A leucine on an exposed loop marked the site on this archaeal thioredoxin. A helix and a glutamate lay to one side of it, and a second loop presented an asparagine and another leucine to a helical minibinder of 69 residues.

Target sequence: MIKEFDGDFEVIKRAKHALLWFSSPGCPPCKMIEPFMHELSERYKEVEFWEVDIEKYPRVAQTFEILNVPTLVYLKKGGEVDRQNLVRRKEEVEERLKKLLKV

Starting binder: MNKDDLSVKEIFEIIVEQFGGPWFYEQAELRPEVFKRQYRNWVRELGLPGEEYPDEILKMILERKKELQ

This is the structural model for those sequences.
């Protein structure tokens, strides 16, 4: 399940594993990846999936230095460990999720 | 794949095709050093030449931004 970011970063910082999906309305590439992002969120329940609307939260997007959407940021206990700012295929995201979950 | 024969203009067009949008143009203007760092990452990830052209690419992006207004 993908949750919509609501401004409360403390929940995300406490998560052992999180994925932030930066997006915007009317972003065709965001729409193209949406089906497999939802699929992965149901398969990788150990990872908290959050969608962040950059138009609603531009300061958060600026803090993460987001230049384009979609961009995926991978967090461990609120610390960024990886990102993808070229999101093309489900398999590429799944590889990063598996890496995120390895000890 | 490295495309060593690509011109700066061809690299620019690839970048705007892949990443362009209102947020992209706005952030490139507001945060030029963030753009230049990310540009270097993008050319590596895409297998493009031109890691040495962040200033030139940024200039072309800001010119394109003005044309779109």
């Amino acid at each position: 399940m993908i949750k919509e970011f609501d401004g409360d970063f403390e929940v995300i910082k406490r998560a052992k594993h999180a994925l932030l999906w930066f997006s915007s309305p009317g972003c065709p590439p965001c729409k193209m990846i949406e089906p497999f992002m939802h699929e992965l969120s149901e398969r990788y329940k150990e990872v908290e999936f959050w969608e962040v609307d950059i138009e609603k939260y531009p300061r958060v997007a600026q803090t993460f230095e987001i230049l384009n959407v979609p961009t995926l940021v991978y967090l461990k206990k609120g610390g960024e460990v990886d990102r993808q700012n070229l999101v093309r295929r489900k398999e590429e995201v799944e590889e990063r999720l598996k890496k995120l979950l390895k000890v | 794949m490295n495309k060593d024969d690509l011109s700066v203009k061809e690299i620019f067009e690839i970048i705007v095709e892949q990443f362009g949008g209102p947020w992209f143009y706005e952030q490139a203007e507001l945060r030029p050093e963030v753009f230049k760092r990310q540009y270097r990452n993008w050319v590596r990830e895409l297998g493009l030449p031109g890691e040495e052209y962040p200033d030139e690419i940024l200039k072309m992006i800001l010119e394109r931004k003005k044309e779109l207004q």

All structures and effects on binding described here were computed, not measured, and may be mistaken.

In the starting model, Trp23 on the binder's second helix lay against target Ile54, Pro58, Ala61, Gln62 and Leu67 and hydrogen-bonded to the backbone of Ile66. Binder Gln27, Val34, Phe35, Gln38 and Trp42 also gathered around Leu67. Binder Arg37 paired with target Glu65, while Phe19 and Leu46 reached target Leu86. Each variant was made from, and compared with, the best design so far, called the baseline.

W23I/L46M was strongly disfavored by the calculation. No reliable binding mode remained. Isoleucine could supply neither the broad face nor the ring NH of binder Trp23, a likely cost, although the flexible methionine introduced opposite target Leu86 may have contributed.

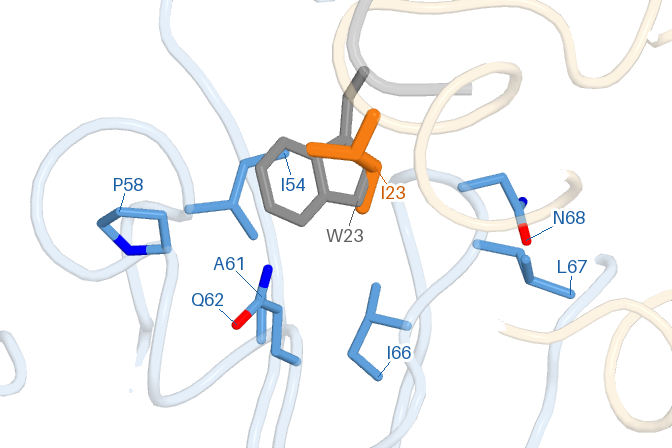
W23I is shown near target Pro58, Ile66 and Leu67, with the old side chain gray, the new one orange and target residues blue. Only one of the repeated predictions is pictured each time, with dashes for its possible hydrogen bonds; the text counts only contacts that most of the models share.

I14L/F24A reduced predicted binding. Ile14, in the binder's first helix, had made no lasting target contact, and Phe24, in the second, had only grazed target Leu67. These contacts did little to explain why the complex became uncertain.

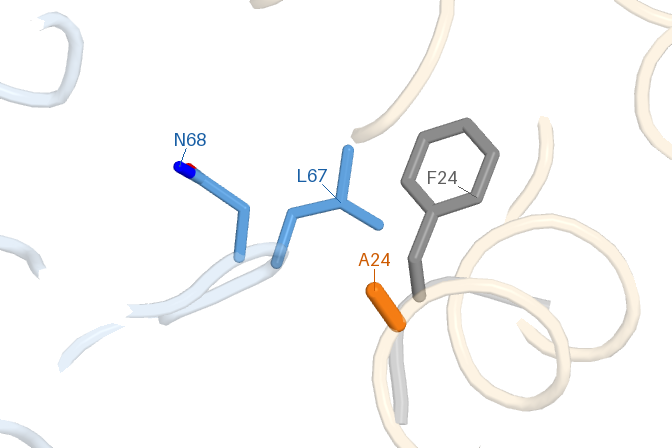
F24A is shown beside target Leu67 and Asn68.

With V8P/Q38R, the modelled interface improved. Gln38, in the binder's third helix, had touched target Leu67 and hydrogen-bonded to Asn85. Arginine instead formed a salt bridge with target Glu65, despite approaching the positive Arg83. Binder Glu45 gained a hydrogen bond to the target's Asn85 backbone and Gln18 met target Leu86, while Trp42 left target Asn68. The new charge pair was a plausible source of the gain, but position 8, though away from the target, could not be excluded. Both replacements entered the baseline.

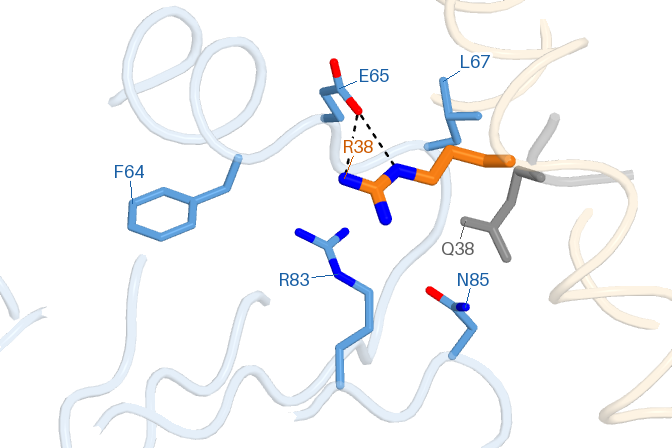
Q38R is shown among target Glu65, Leu67, Arg83 and Asn85.

F19V/L46F ranked far lower. Binder Phe19 had rested on target Asn68, and Leu46 on target Leu86. Shrinking one side chain while enlarging the other may have spoiled the fit against these loops, but the variant gave no dependable pose to inspect.

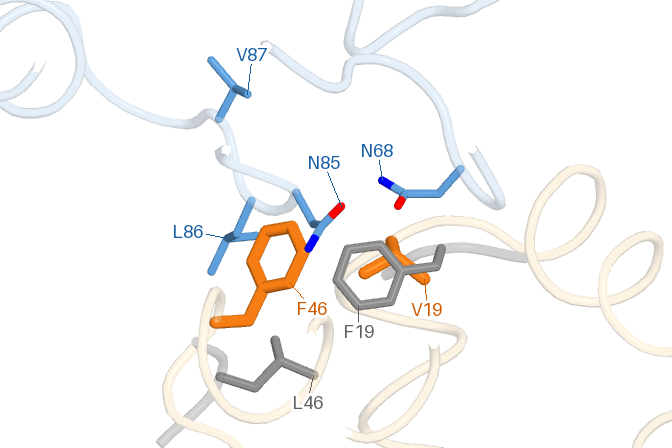
F19V/L46F is overlaid on the earlier pose, near target Asn68, Asn85 and Leu86.

E45R was predicted to destabilize the complex severely. Glu45, in the binder's third helix, had lain against target Asn85 and Leu86 and hydrogen-bonded to their backbone. A carboxylate accepts hydrogen bonds from backbone NH groups, whereas arginine is a donor, which probably explained the loss of a defined complex.

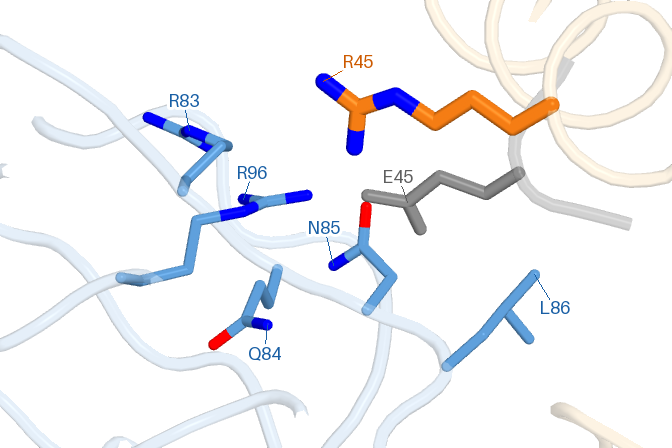
E45R is shown with target Arg83, Asn85, Leu86 and Arg96.

The modelled interface deteriorated sharply with W23V/F24Y. The binder could no longer be placed with confidence. A small branched residue again stood in for Trp23, suggesting that the target's helix and the adjoining Ile66 backbone needed the indole, although the hydroxyl added near target Leu67 confounded the comparison.

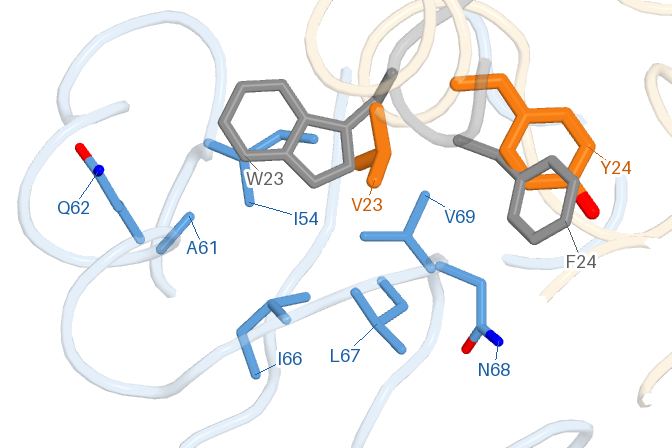
W23V/F24Y is shown against target Ile54, Ala61, Ile66 and Leu67.

F24Y/F35W greatly reduced predicted binding. Binder Phe35 had pressed on target Leu67, with Phe24 at its edge. Both rings became larger and more polar, and either might have crowded the leucine or disturbed the binder's own packing.

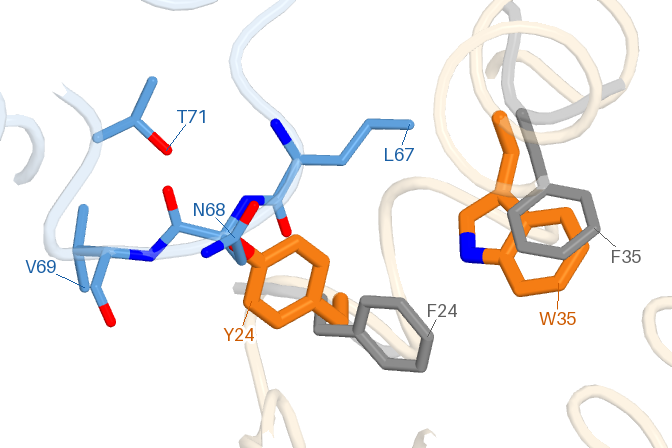
F24Y/F35W is laid onto the earlier pose beside target Leu67, Asn68 and Val69.

The calculation also heavily disfavored F35Q/E45D. Glutamine put a polar amide where a ring had covered target Leu67. Aspartate kept the charge of binder Glu45 but, being one methylene shorter, may have failed to reach the target backbone at Asn85 and Leu86. The two effects could not be separated.

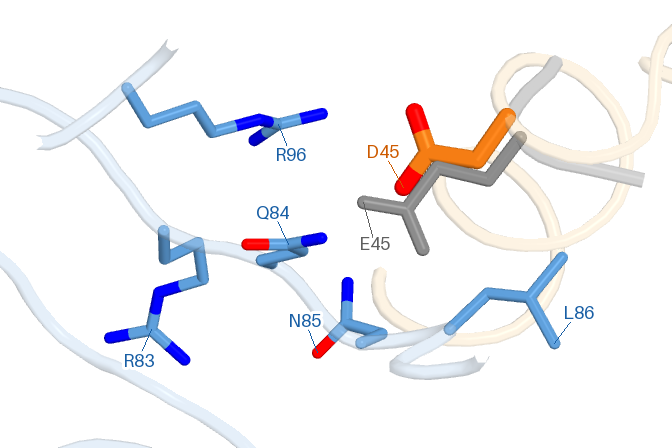
E45D is superimposed on the earlier pose near target Gln84, Asn85 and Leu86.

Q18I/F24I ranked much lower than the baseline. Binder Gln18 had leaned on target Leu86, while Phe24 had only brushed target Leu67. No credible pose emerged, perhaps because β-branched side chains sat poorly in the first two helices.

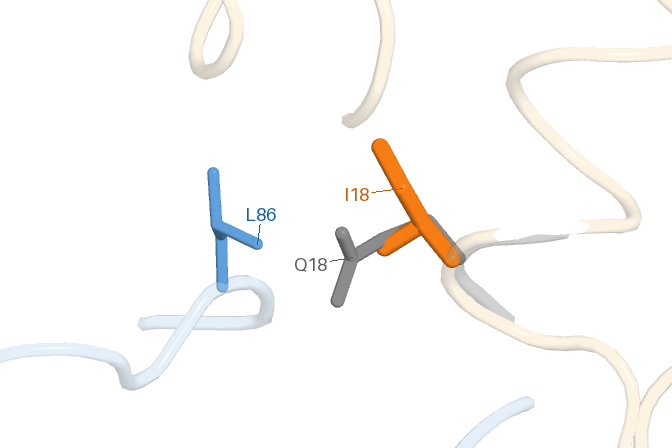
Q18I is placed on the earlier pose next to target Leu86.

Predicted binding fell steeply with Q27L. Gln27, in the binder's second helix, had contacted target Leu67, yet offering that leucine a nonpolar partner left the complex unresolved. The amide's shape or polarity apparently mattered in a way the contacts did not reveal.

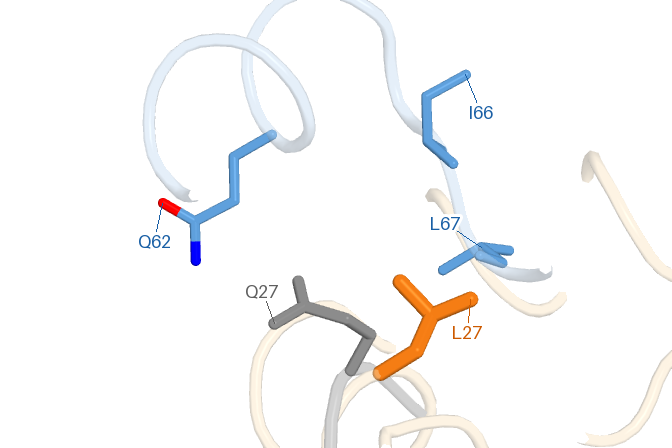
Q27L is overlaid on the earlier pose with target Gln62, Ile66 and Leu67.

L46E was predicted to be strongly destabilizing. Binder Leu46 had formed a hydrophobic contact with target Leu86. A carboxylate there would have had to shed water against a side chain that offered no polar compensation, a likely reason for the penalty.

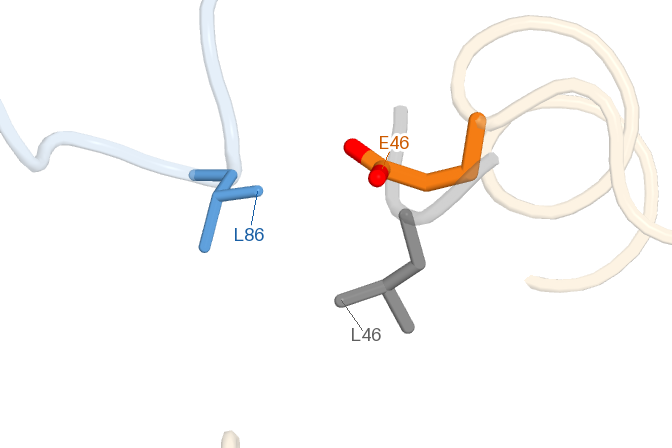
L46E is laid onto the earlier pose opposite target Leu86.

W42L was strongly favored by the calculation. Trp42, in the binder's third helix, had spanned target Leu67 and Asn85, whereas leucine touched only Asn85. Around it, binder Phe19 gained contact with target Asn85, Phe24 with target Leu67, and Glu45 with target Gln84, while binder Gln27, Val34 and Phe35 eased away from Leu67. Removing the bulky indole seemingly let the helices settle differently against the two loops, so that a smaller residue gave a better overall fit. Leu42 was carried into the baseline.

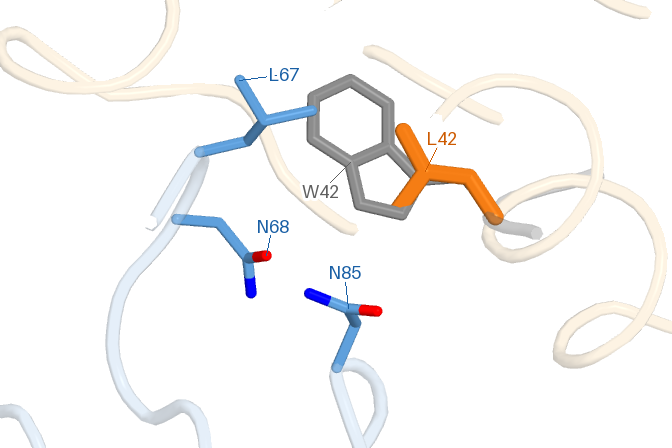
W42L is shown with target Leu67, Asn68 and Asn85.

N41R/P54A ranked far below this baseline. Neither Asn41 in the binder's third helix nor Pro54 in its fourth had steadily touched the target, so lost contacts offered no explanation. Repulsion from target Arg83 or a change in the binder's fold was conceivable.

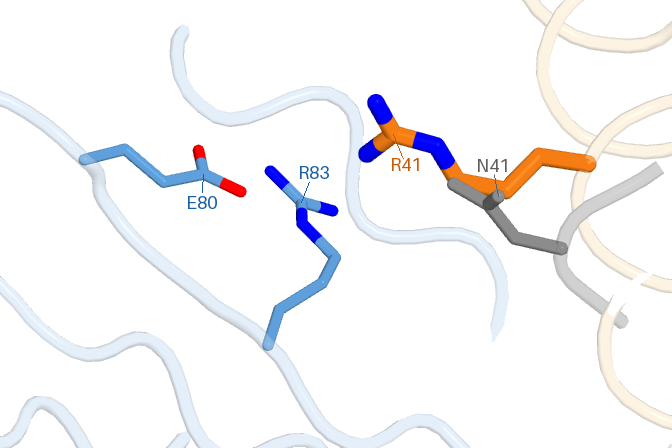
N41R is shown near target Glu80 and Arg83.

With I15V, the modelled interface deteriorated badly. Ile15, in the binder's first helix, had no persistent target contact, yet trimming a single carbon left no trustworthy pose. Any structural cause was presumably indirect, such as looser packing between the binder's helices.

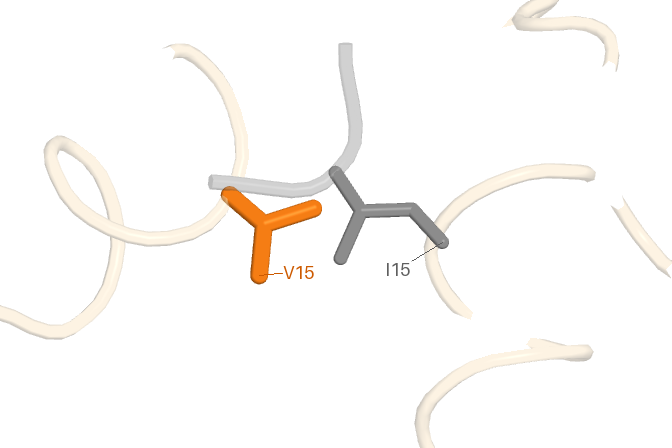
I15V is shown with no target residue close enough to be drawn.

Q18E left predicted binding essentially unchanged. Binder Gln18 by now only skimmed target Leu86, and glutamate formed a salt bridge with target Arg88. Exposed ion pairs often gain little over hydration, which may have been the case here. The baseline kept glutamine.

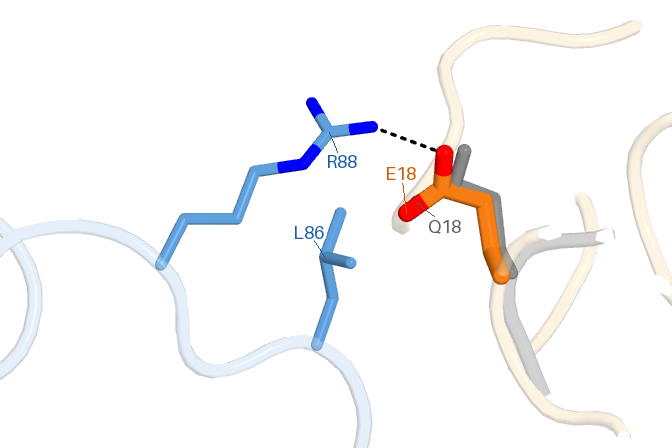
Q18E is shown beside target Leu86 and Arg88.

The calculation strongly disfavored Q27T. Binder Gln27 had only light contact with target Gln62, Ile66 and Leu67, too little to account for the loss of a settled pose. Together with the leucine result, this suggested a need for both length and polarity, which the short, branched threonine could not meet.

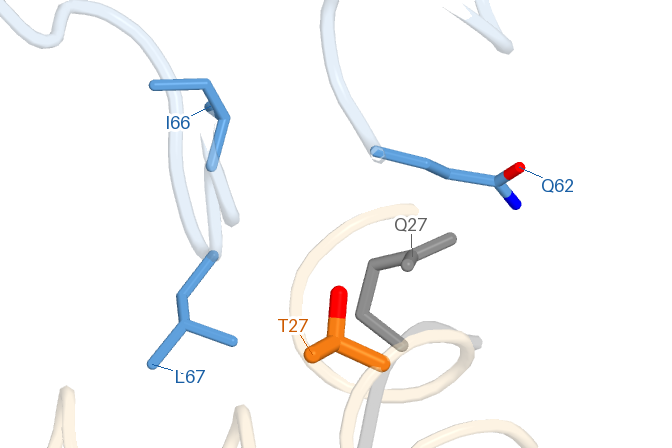
Q27T is superimposed on the earlier pose near target Gln62, Ile66 and Leu67.

R37K ranked about level with the baseline. Lysine preserved the salt bridge from the binder's third helix to target Glu65 and also lay against that residue. Positive charge therefore seemed more important than the group that carried it. Arg37 was retained.

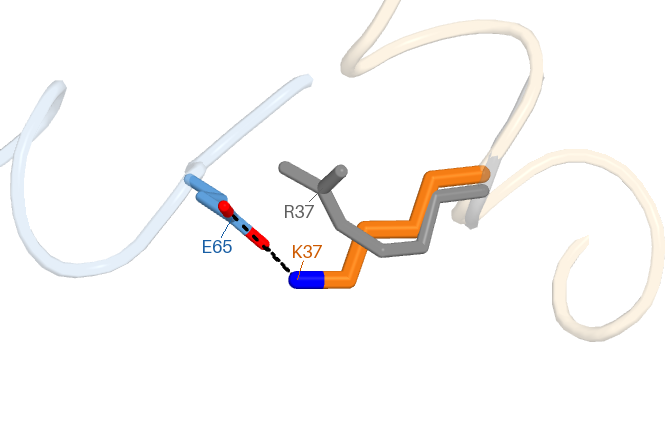
R37K is shown facing target Glu65.

Q18E/I61V made no appreciable difference to predicted binding and was not adopted. This time binder Glu18 merely grazed target Leu86, as glutamine had, casting doubt on the earlier bridge to target Arg88. Position 61, in the binder's fourth helix, made no steady target contact with either side chain.

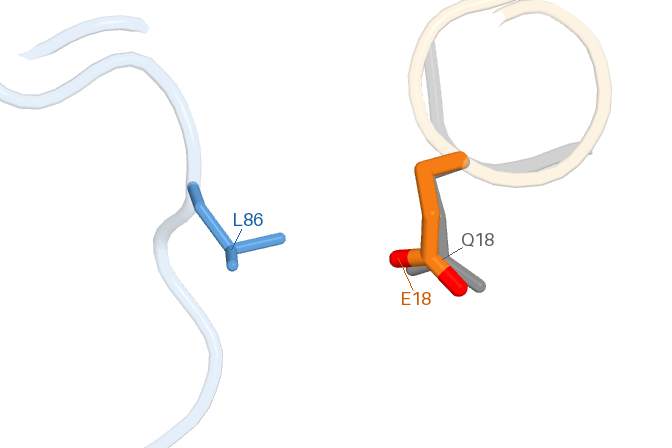
Q18E is shown next to target Leu86.

V34H/E45T was predicted to destabilize the complex greatly. Binder Val34 had rested on target Glu65, while Glu45 had lain along target Gln84, Asn85 and Leu86, hydrogen-bonding to the loop's backbone. Threonine lacked both the reach and the charge of glutamate, a probable cause, though the bulkier histidine may have shared responsibility.

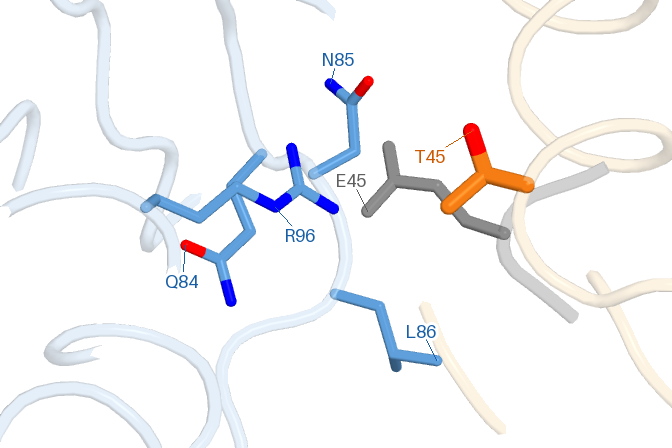
E45T is overlaid on the earlier pose with target Gln84, Asn85, Leu86 and Arg96.

The best design overall was V8P/Q38R/W42L, which ranked far higher than the start and had a confidently predicted interface.

Final binder: MNKDDLSPKEIFEIIVEQFGGPWFYEQAELRPEVFKRRYRNLVRELGLPGEEYPDEILKMILERKKELQ

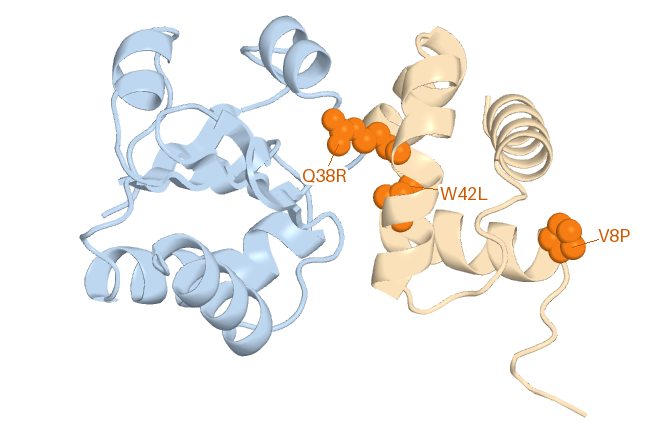
The whole final complex is shown with the target pale blue, the binder pale orange and the side chains that differ from the start as orange spheres.

The predictions favored a binder that covered the target's exposed leucines and satisfied the backbone beside them. Binder Trp23 provided a broad ring against the target's helix and a hydrogen bond to Ile66, while Arg31, in a binder loop, bonded to the backbone of target Gln62. Binder Phe24 covered target Leu67, and Phe19 and Leu46 gave target Leu86 nonpolar partners. Target Glu65 was met by binder Val34 and by positive charge, from Arg38 and either arginine or lysine at position 37. The loop holding target Asn85 was best served by a full-length glutamate at binder position 45 and by leucine rather than tryptophan at 42.

Single replacements showed that the calculation disfavored arginine at binder position 45, glutamate at 46, leucine or threonine at 27, and even valine at 15, outside the interface. Paired replacements argued, less conclusively, against shrinking Trp23, shortening Glu45 or altering the binder's phenylalanines at 19, 24 and 35.